# Mutating an antibody Fv against thioredoxin

The antibody covers a surface of thioredoxin where β-strands meet the C-terminal helix, mixing acidic side chains with hydrophobic ones. All structures and binding outcomes here are computed predictions, not experimental measurements.

Target sequence: MEIIILGSGCPNCRKLEENAKKAAAELKIKAKFSKITDYAKMAEYGISATPALVIDGEVVLSGTYSSAQAIKEILGDYI

Starting Fv: VH: QVQLQQSGAELVRPGTSVKVSCKASGYGSTSHIMEWIKQRPGQGLEWIGVINSVNDFTNYNEKFRVKATLTADKSSSTAYMQLSSLTSDDSAVYFCARRRGFYWGQGTLVTVSA VL: DIVMTQAAPSVPVTPGESVSISCRSSKSLDSPDGETQLFWFLQRPGQSPQVLIYRVSNRHSGVPDRFSGSGSGTAFTLRISRVEAEDVGVYYCMQRHRSPGTFGSGTRLEIK

Folding the sequences together gives this model.
Amino acid sequence: MEIIILGSGCPNCRKLEENAKKAAAELKIKAKFSKITDYAKMAEYGISATPALVIDGEVVLSGTYSSAQAIKEILGDYI
Amino acid sequence: QVQLQQSGAELVRPGTSVKVSCKASGYGSTSHIMEWIKQRPGQGLEWIGVINSVNDFTNYNEKFRVKATLTADKSSSTAYMQLSSLTSDDSAVYFCARRRGFYWGQGTLVTVSA
Amino acid sequence: DIVMTQAAPSVPVTPGESVSISCRSSKSLDSPDGETQLFWFLQRPGQSPQVLIYRVSNRHSGVPDRFSGSGSGTAFTLRISRVEAEDVGVYYCMQRHRSPGTFGSGTRLEIK
């Protein structure tokens, strides 16, 4: 599973990353995390707001963060 | 197992709106990513968009951004797609599909006729 | 948008023979995690599409092992060995590598 955080390292970006890592750990998912901060690369995902969460190439959240529990529920659709 | 039951066929006039429902039932998932797909008679498949019922996040194919509005009611496990300003080009079968388990609804025929 | 091309609109087959259905993408679907988001669906007449193969080569539950998928990059193949009458229908490939997800135009399998 590939999990990408799109964003420039703002507080919401860090919180999203933390919550996504916690959610993946609780589900015992083998995930490859990466972070994209380059605006040109972010644009390839079609987002207009950061932070964004991408799971297996699909944007599932943009413009805010979510709780670890909410992300855990989302991850359940990709396992 | 999850089952997706869609609302019945619709015969509507141009310029009006229609709302198609898709109810999920069965054991398992606490999170639902619901996709919507259009199939015109005898033609291929077009992805309309996705709604994440956990947080009501939506992502649309730009072709459908003005045409379609996706919503969800988590308490009833039901997703909705509203199609606005209907024309004959909107006549199609519309499917909901859940990513988890790759389940598709039975389809809803929408016919736009003057 | 990533364009998915199925060059053959139909493929005639005699029952018991094997057939391959091709799908090409306008961009590489390779992913850094090695899990290419390429899917195969079958739509039988009058029915909803059903998934056969997920992530290139994984058979969905209940799909016979005579269905197999392969490929990488921009070129993918669905192989059906020992074709049966119930295999008739339209086969679609789909990518979920980048939004919007896109489908091939379909390849109809016909018994000749």

Numbering is sequential along each chain. Binder residues are marked heavy or light, and unmarked residues belong to the target. Each design is built on and compared with the template, the best design so far.

## Design 1: heavy I33T

Heavy I33T is predicted to be strongly advantageous. In CDR-H1, isoleucine packs against V60 and Y78 while its backbone hydrogen-bonds to D77. Threonine gives up that packing but keeps the backbone bond, rests against D77 and adds a side-chain hydrogen bond to it. A small hydroxyl-bearing residue probably suits the neighboring carboxylate better than a hydrocarbon does. This design becomes the template.

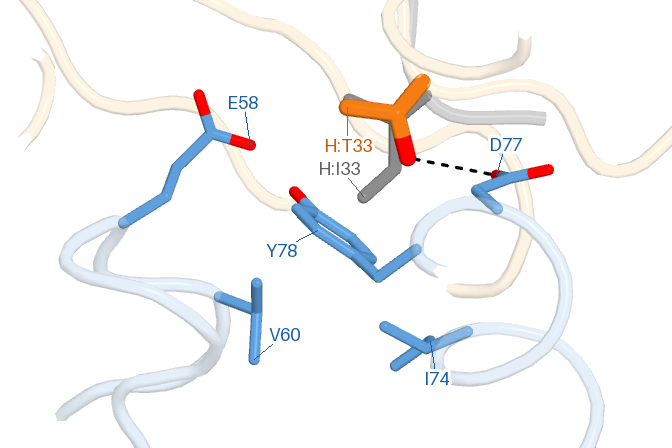
Heavy I33T near V60, D77 and Y78, with the old side chain gray, the new one orange and target residues blue. Dashes in these pictures mark polar contacts in a single prediction; some don't hold up in repeat predictions, and the text doesn't count them.

## Design 2: heavy F57V + heavy R100N + light R98Y

Heavy F57V + heavy R100N + light R98Y ranks lower. In CDR-H2, valine retains the phenylalanine's contacts with V59, V60 and L61 but misses S62. The CDR-H3 asparagine preserves the arginine's contacts with G76 and D77, whereas the CDR-L3 tyrosine loses the hydrogen bond and packing with Y45. No single mutation can be blamed, and the template stays.

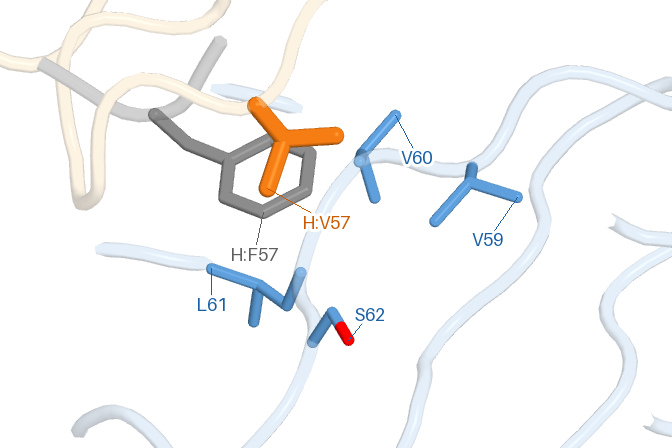
Heavy F57V beside V59, V60, L61 and S62.

## Design 3: heavy T33I + light D33N + light S99G

The calculation disfavors heavy T33I + light D33N + light S99G. Restoring isoleucine removes the side-chain hydrogen bond to D77, a likely cost given design 1. In CDR-L1, asparagine relieves a like-charge approach to D56 but forfeits the aspartate's hydrogen bonds to the M1 and E2 backbone. Glycine loses only a faint contact with G57.

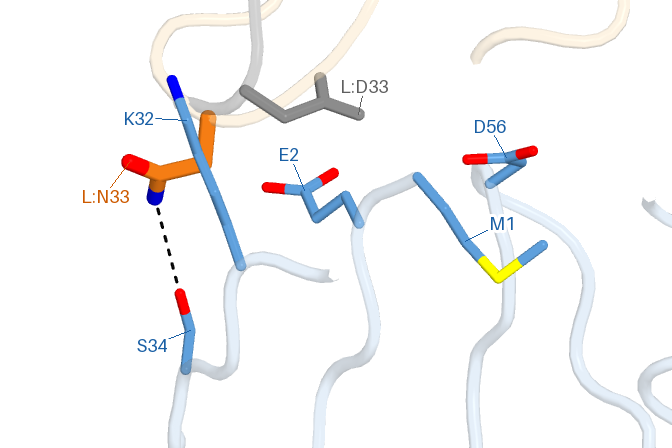
Light D33N near M1, E2, K32 and D56.

## Design 4: heavy R99Y

Heavy R99Y is expected to reduce affinity. The CDR-H3 arginine packs against Y78; tyrosine lies against D77 instead, and heavy R100 shifts from D77 to Y78. With D56, E58 and D77 nearby, losing a positive charge is a plausible cause.

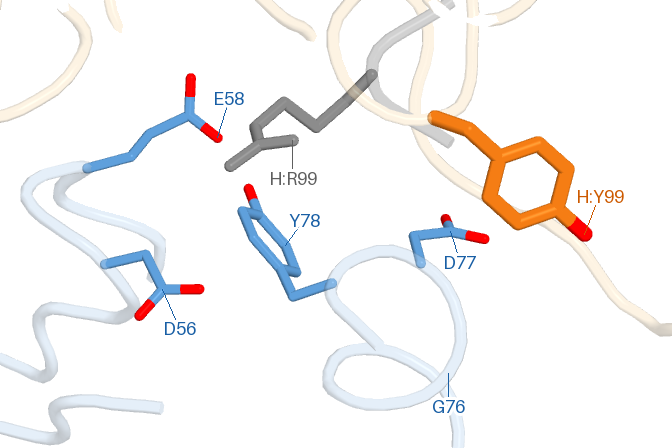
Heavy R99Y among D56, E58, D77 and Y78.

## Design 5: heavy R100Y

Heavy R100Y is predicted to diminish binding. Arginine hydrogen-bonds to the G76 backbone and packs against D77, while tyrosine bonds to D56 and packs against Y78. The new contacts apparently do not make up for removing a cation from the acidic end of the helix.

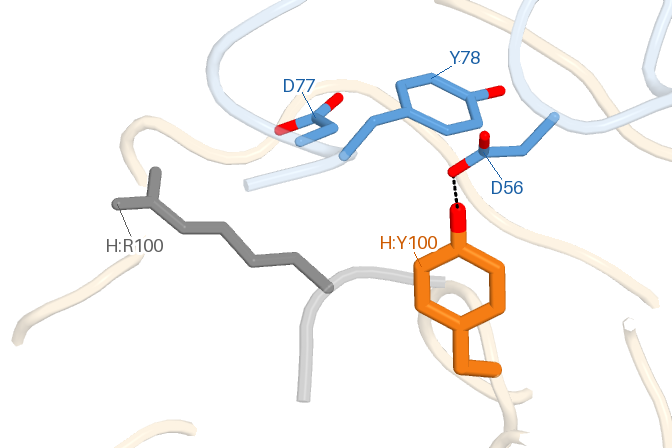
Heavy R100Y near D56, D77 and Y78, with the old binder superimposed on the new pose.

## Design 6: heavy F57L

Heavy F57L is predicted to be damaging. Like valine in design 2, leucine covers V59 through L61 but does not reach S62, and heavy V54 again loses contact with A70. Hydrophobicity alone seems insufficient: the broad aromatic ring probably spans this strand better.

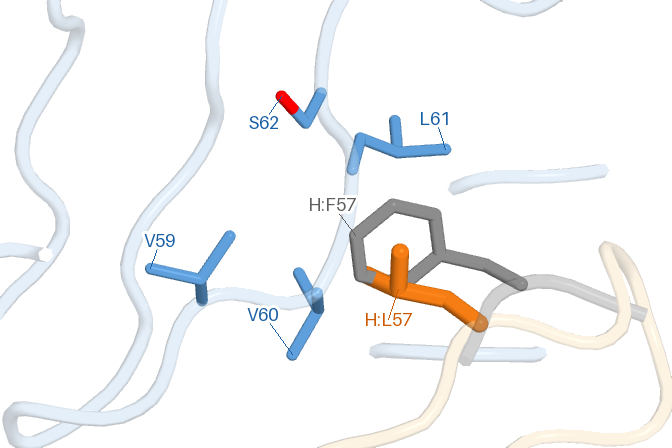
Heavy F57L along V59, V60, L61 and S62.

## Design 7: heavy H32Q + heavy N52D + heavy R100D

Heavy H32Q + heavy N52D + heavy R100D ranks far lower. In the template, heavy H32 grazes D77, heavy N52 packs against I74, and heavy R100 engages G76 and D77. The variant cannot be placed reliably, so its contacts are unknown. Repulsion between the added carboxylates and the acidic surface is one possible explanation.

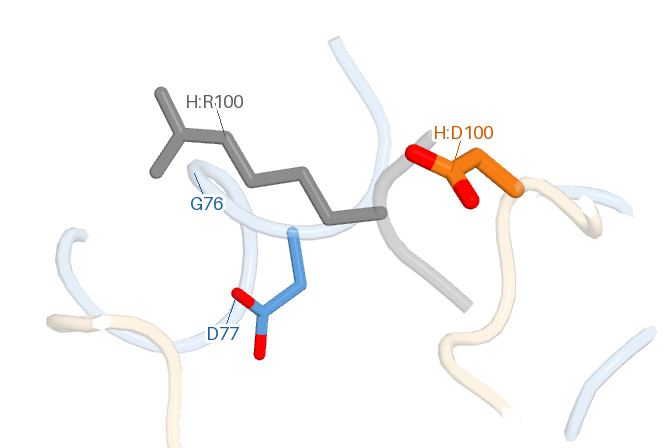
Heavy R100D near G76 and D77, with the variant superimposed on the earlier design's pose.

## Design 8: heavy R99M

Heavy R99M is disfavored by the calculation. Methionine packs against D77 rather than Y78, and heavy R100 moves over to Y78 and forms a salt bridge with E58. Methionine is long and flexible like arginine, but neutral, which again suggests that charge matters.

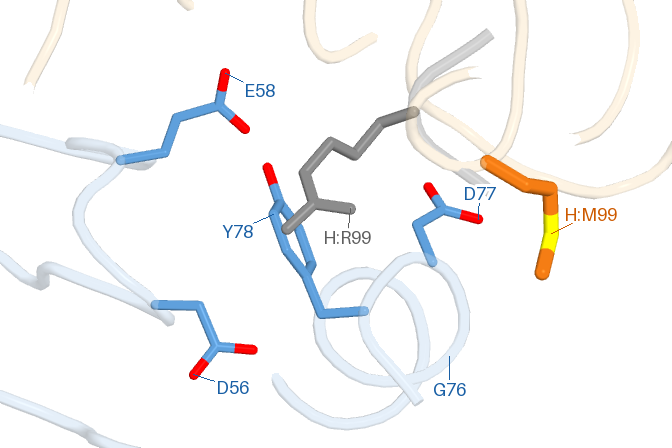
Heavy R99M near E58, D77 and Y78.

## Design 9: heavy S31G + heavy F57L + light R96L

Heavy S31G + heavy F57L + light R96L is expected to reduce affinity sharply. The mutations remove a serine that brushes D77, the ring covering V59 through S62, and a CDR-L3 arginine at the edge of D56 and G57. No dependable pose emerges. Heavy F57L alone costs less, so one or both of the other mutations probably contribute.

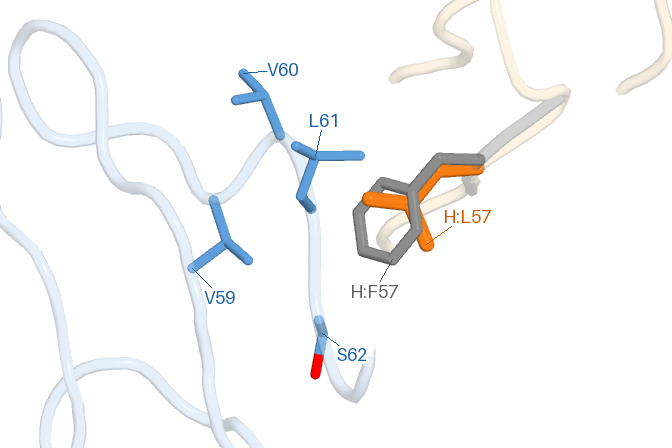
Heavy F57L with V59, V60, L61 and S62.

## Design 10: light R96Y

Light R96Y ranks lower. Both side chains only skim D56 and G57, with tyrosine also brushing E58, so direct contacts explain little. Arginine may offer longer-range attraction to the acidic loop in this template.

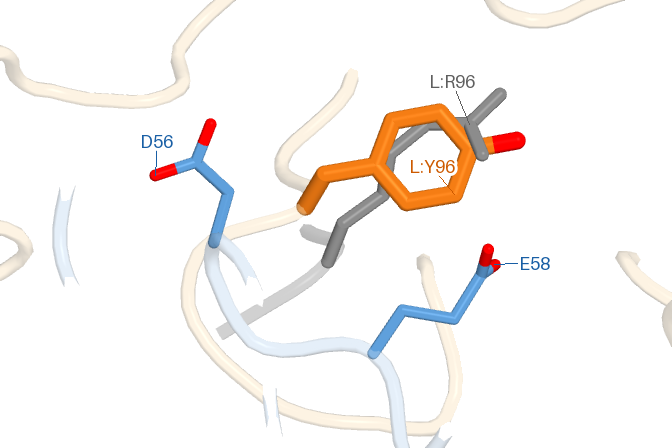
Light R96Y near D56 and E58.

## Design 11: heavy N52S + heavy V54I

Heavy N52S + heavy V54I is predicted to be severely damaging. Both lie in CDR-H2, facing the helix. Serine largely loses the asparagine's packing against I74, while isoleucine keeps the valine's contacts with A70 and I74 and adds E73. Shrinking one residue and enlarging the other may spoil the fit, although these modest contact changes hardly explain so large a loss.

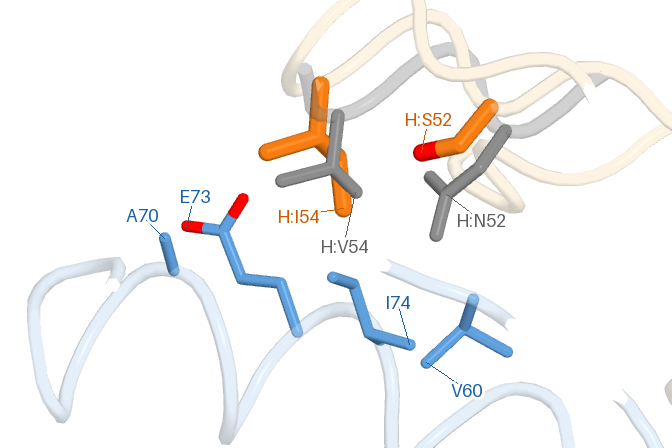
Heavy N52S and heavy V54I facing A70, E73 and I74.

## Design 12: heavy V50S + heavy R99Y

The calculation strongly disfavors heavy V50S + heavy R99Y. In CDR-H2, serine replaces the valine's packing against E58 with a hydrogen bond, and tyrosine retains the arginine's contact with Y78. The pair fares worse than heavy R99Y alone, so the serine appears to add a cost in this setting despite its new bond.

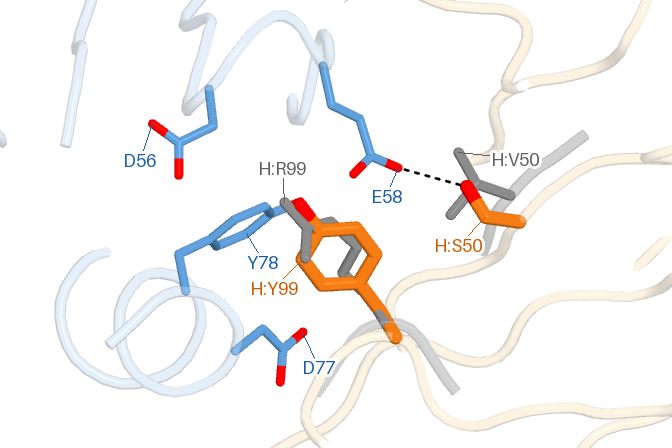
Heavy V50S and heavy R99Y near D56, E58, D77 and Y78.

## Design 13: heavy R99K

Heavy R99K is predicted to be tolerated, ranking about level with the template, which is retained. Lysine moves from Y78 to D77 and heavy R100 does the reverse, much as with tyrosine and methionine. That rearrangement is therefore unlikely to explain their losses. What sets lysine apart is that it keeps the positive charge.

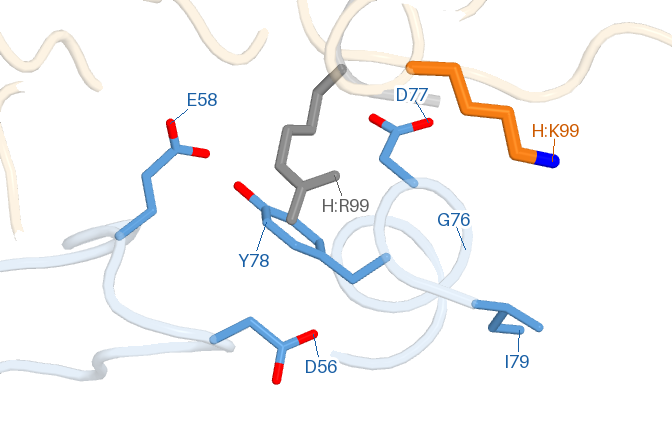
Heavy R99K among D56, E58, D77 and Y78.

## Design 14: heavy R100L + light Q37K

Heavy R100L + light Q37K is predicted to diminish binding greatly. Leucine exchanges the arginine's G76 and D77 contacts for packing against Y78, which heavy R99 no longer touches. In CDR-L1, lysine lies against D56 as glutamine does, without a salt bridge. The effects cannot be separated, though every replacement of heavy R100 tried belongs to a lower-ranking design.

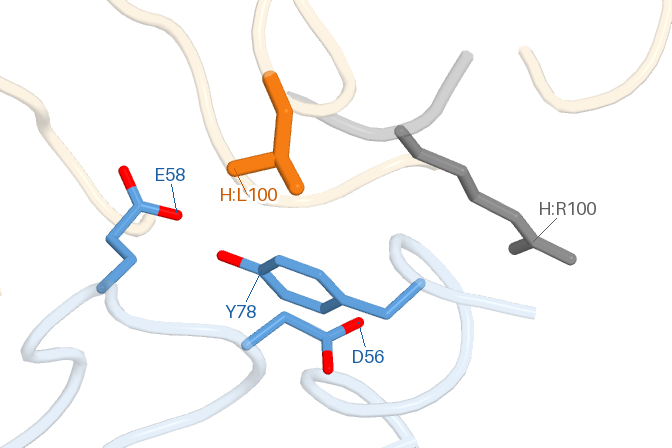
Heavy R100L near D56, E58 and Y78, with the old binder superimposed on the new pose.

## Design 15: heavy R99E

Heavy R99E is expected to reduce affinity. Glutamate loses the Y78 packing and finds no stable partner, while heavy R100 again shifts to Y78. An anion is probably unwelcome among these carboxylates, consistent with the preference for arginine or lysine.

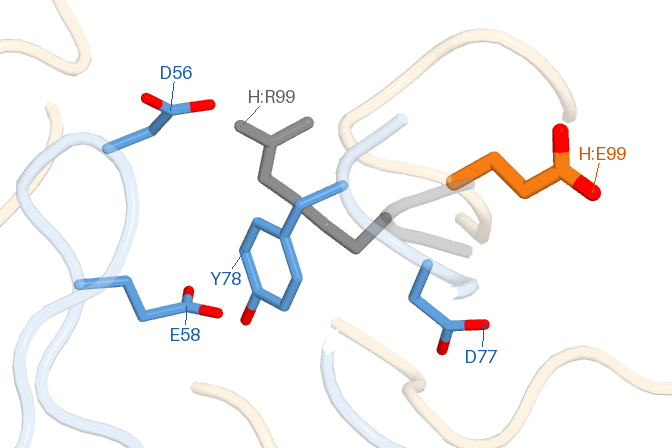
Heavy R99E near D56, E58, D77 and Y78.

## Design 16: heavy V50R + light H97R

Heavy V50R + light H97R is expected to enhance affinity. Heavy R50 keeps the valine's packing against E58 and adds a salt bridge to it. In CDR-L3, a histidine that only grazes G57 gives way to an arginine paired with E2. Light R96 also gains a salt bridge with E58. Better charge complementarity is the likely reason, though neither mutation is isolated. Both enter the template.

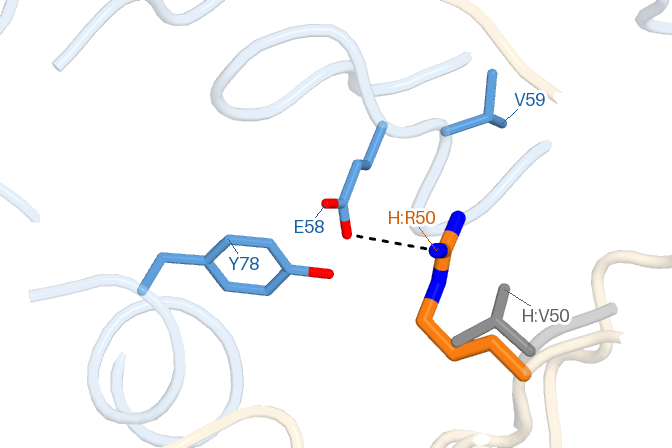
Heavy V50R near E58, V59 and Y78.

## Design 17: heavy H32F + light P32S + light S99Q

Heavy H32F + light P32S + light S99Q is predicted to boost binding. Phenylalanine, like histidine, makes only slight contact with D77. In CDR-L1, serine keeps the proline's contacts with K32 and hydrogen-bonds to E2 through both its hydroxyl and its backbone, which can now donate a hydrogen. Glutamine reaches the V59 backbone, whereas light S99 has no stable contact.

Elsewhere, heavy R98 gains a salt bridge with D77 as heavy T33 loses its side-chain bond there. The added polar contacts may explain the gain, but credit belongs to the set, which is carried into the template.

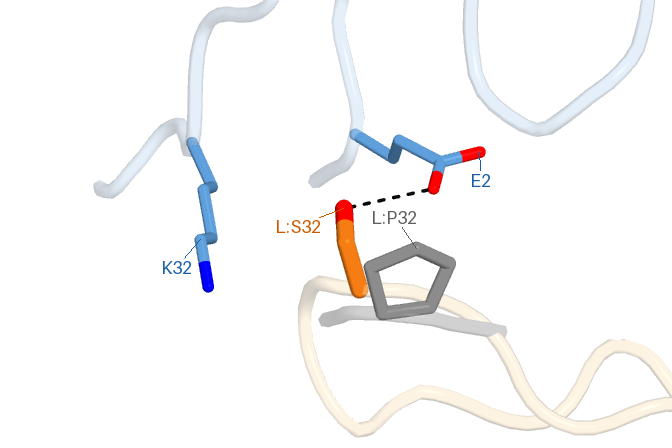
Light P32S beside E2 and K32.

## Design 18: heavy R50V + light D30L + light R96S

Heavy R50V + light D30L + light R96S is predicted to be tolerated, with essentially no change in rank. Both arginines' salt bridges to E58 disappear, as does the bond from heavy R50 to the V59 backbone. Neither aspartate nor leucine at light 30 makes a lasting contact. Removing that acidic residue may offset the losses, or the bridges may be dispensable here. The template stays.

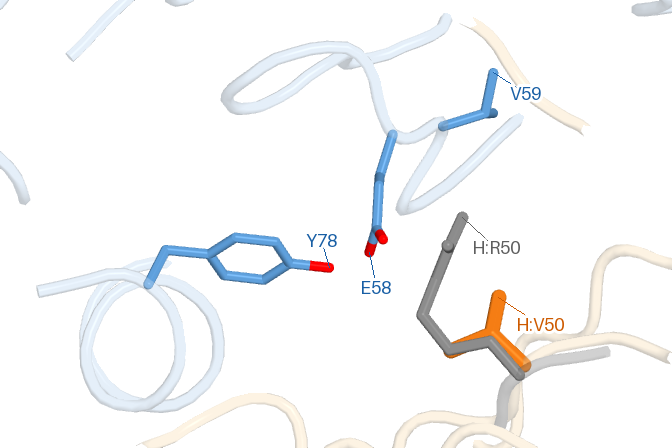
Heavy R50V near E58, V59 and Y78.

## What this surface wants from a binder

Design 17 is the best overall, with a confidently modelled interface and a rank far above the start. It carries heavy H32F + heavy I33T + heavy V50R + light P32S + light H97R + light S99Q.

Final Fv: VH: QVQLQQSGAELVRPGTSVKVSCKASGYGSTSFTMEWIKQRPGQGLEWIGRINSVNDFTNYNEKFRVKATLTADKSSSTAYMQLSSLTSDDSAVYFCARRRGFYWGQGTLVTVSA VL: DIVMTQAAPSVPVTPGESVSISCRSSKSLDSSDGETQLFWFLQRPGQSPQVLIYRVSNRHSGVPDRFSGSGSGTAFTLRISRVEAEDVGVYYCMQRRRQPGTFGSGTRLEIK

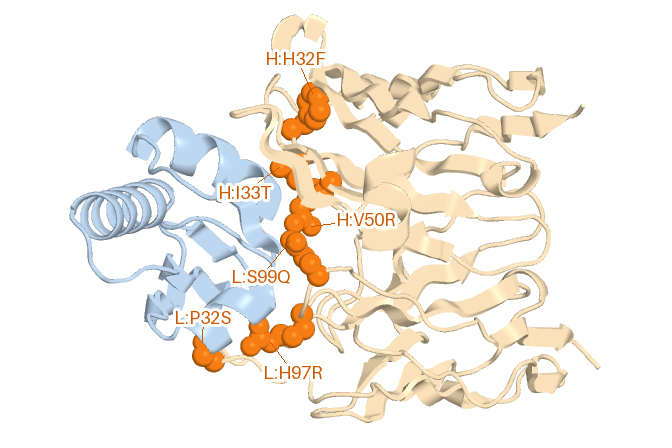
The final complex, with the target pale blue, the binder pale orange and side chains that differ from the start as orange spheres.

The predictions favor positive charge facing the acidic patch of D56, E58 and D77: arginine or lysine at heavy 99, and arginine at heavy 100. Arginines at heavy 50, light 96 and light 97 pair with E58 or E2, although the first two can be replaced together, alongside light D30L, without a predicted loss.

The clearest single gain is threonine at heavy 33, beside D77. Phenylalanine is preferred at heavy 57, across V59 through S62, and heavy N52 and heavy V54 are best retained as a pair facing the helix. Serine at light 32 and glutamine at light 99 supply hydrogen bonds to E2 and the V59 backbone, though they are supported only in combination.

The calculations argue against neutral or acidic replacements at heavy 99 and heavy 100, smaller aliphatic residues at heavy 57, and isoleucine at heavy 33. They also caution against judging a mutation by a new hydrogen bond alone, since several designs gain one and still rank lower.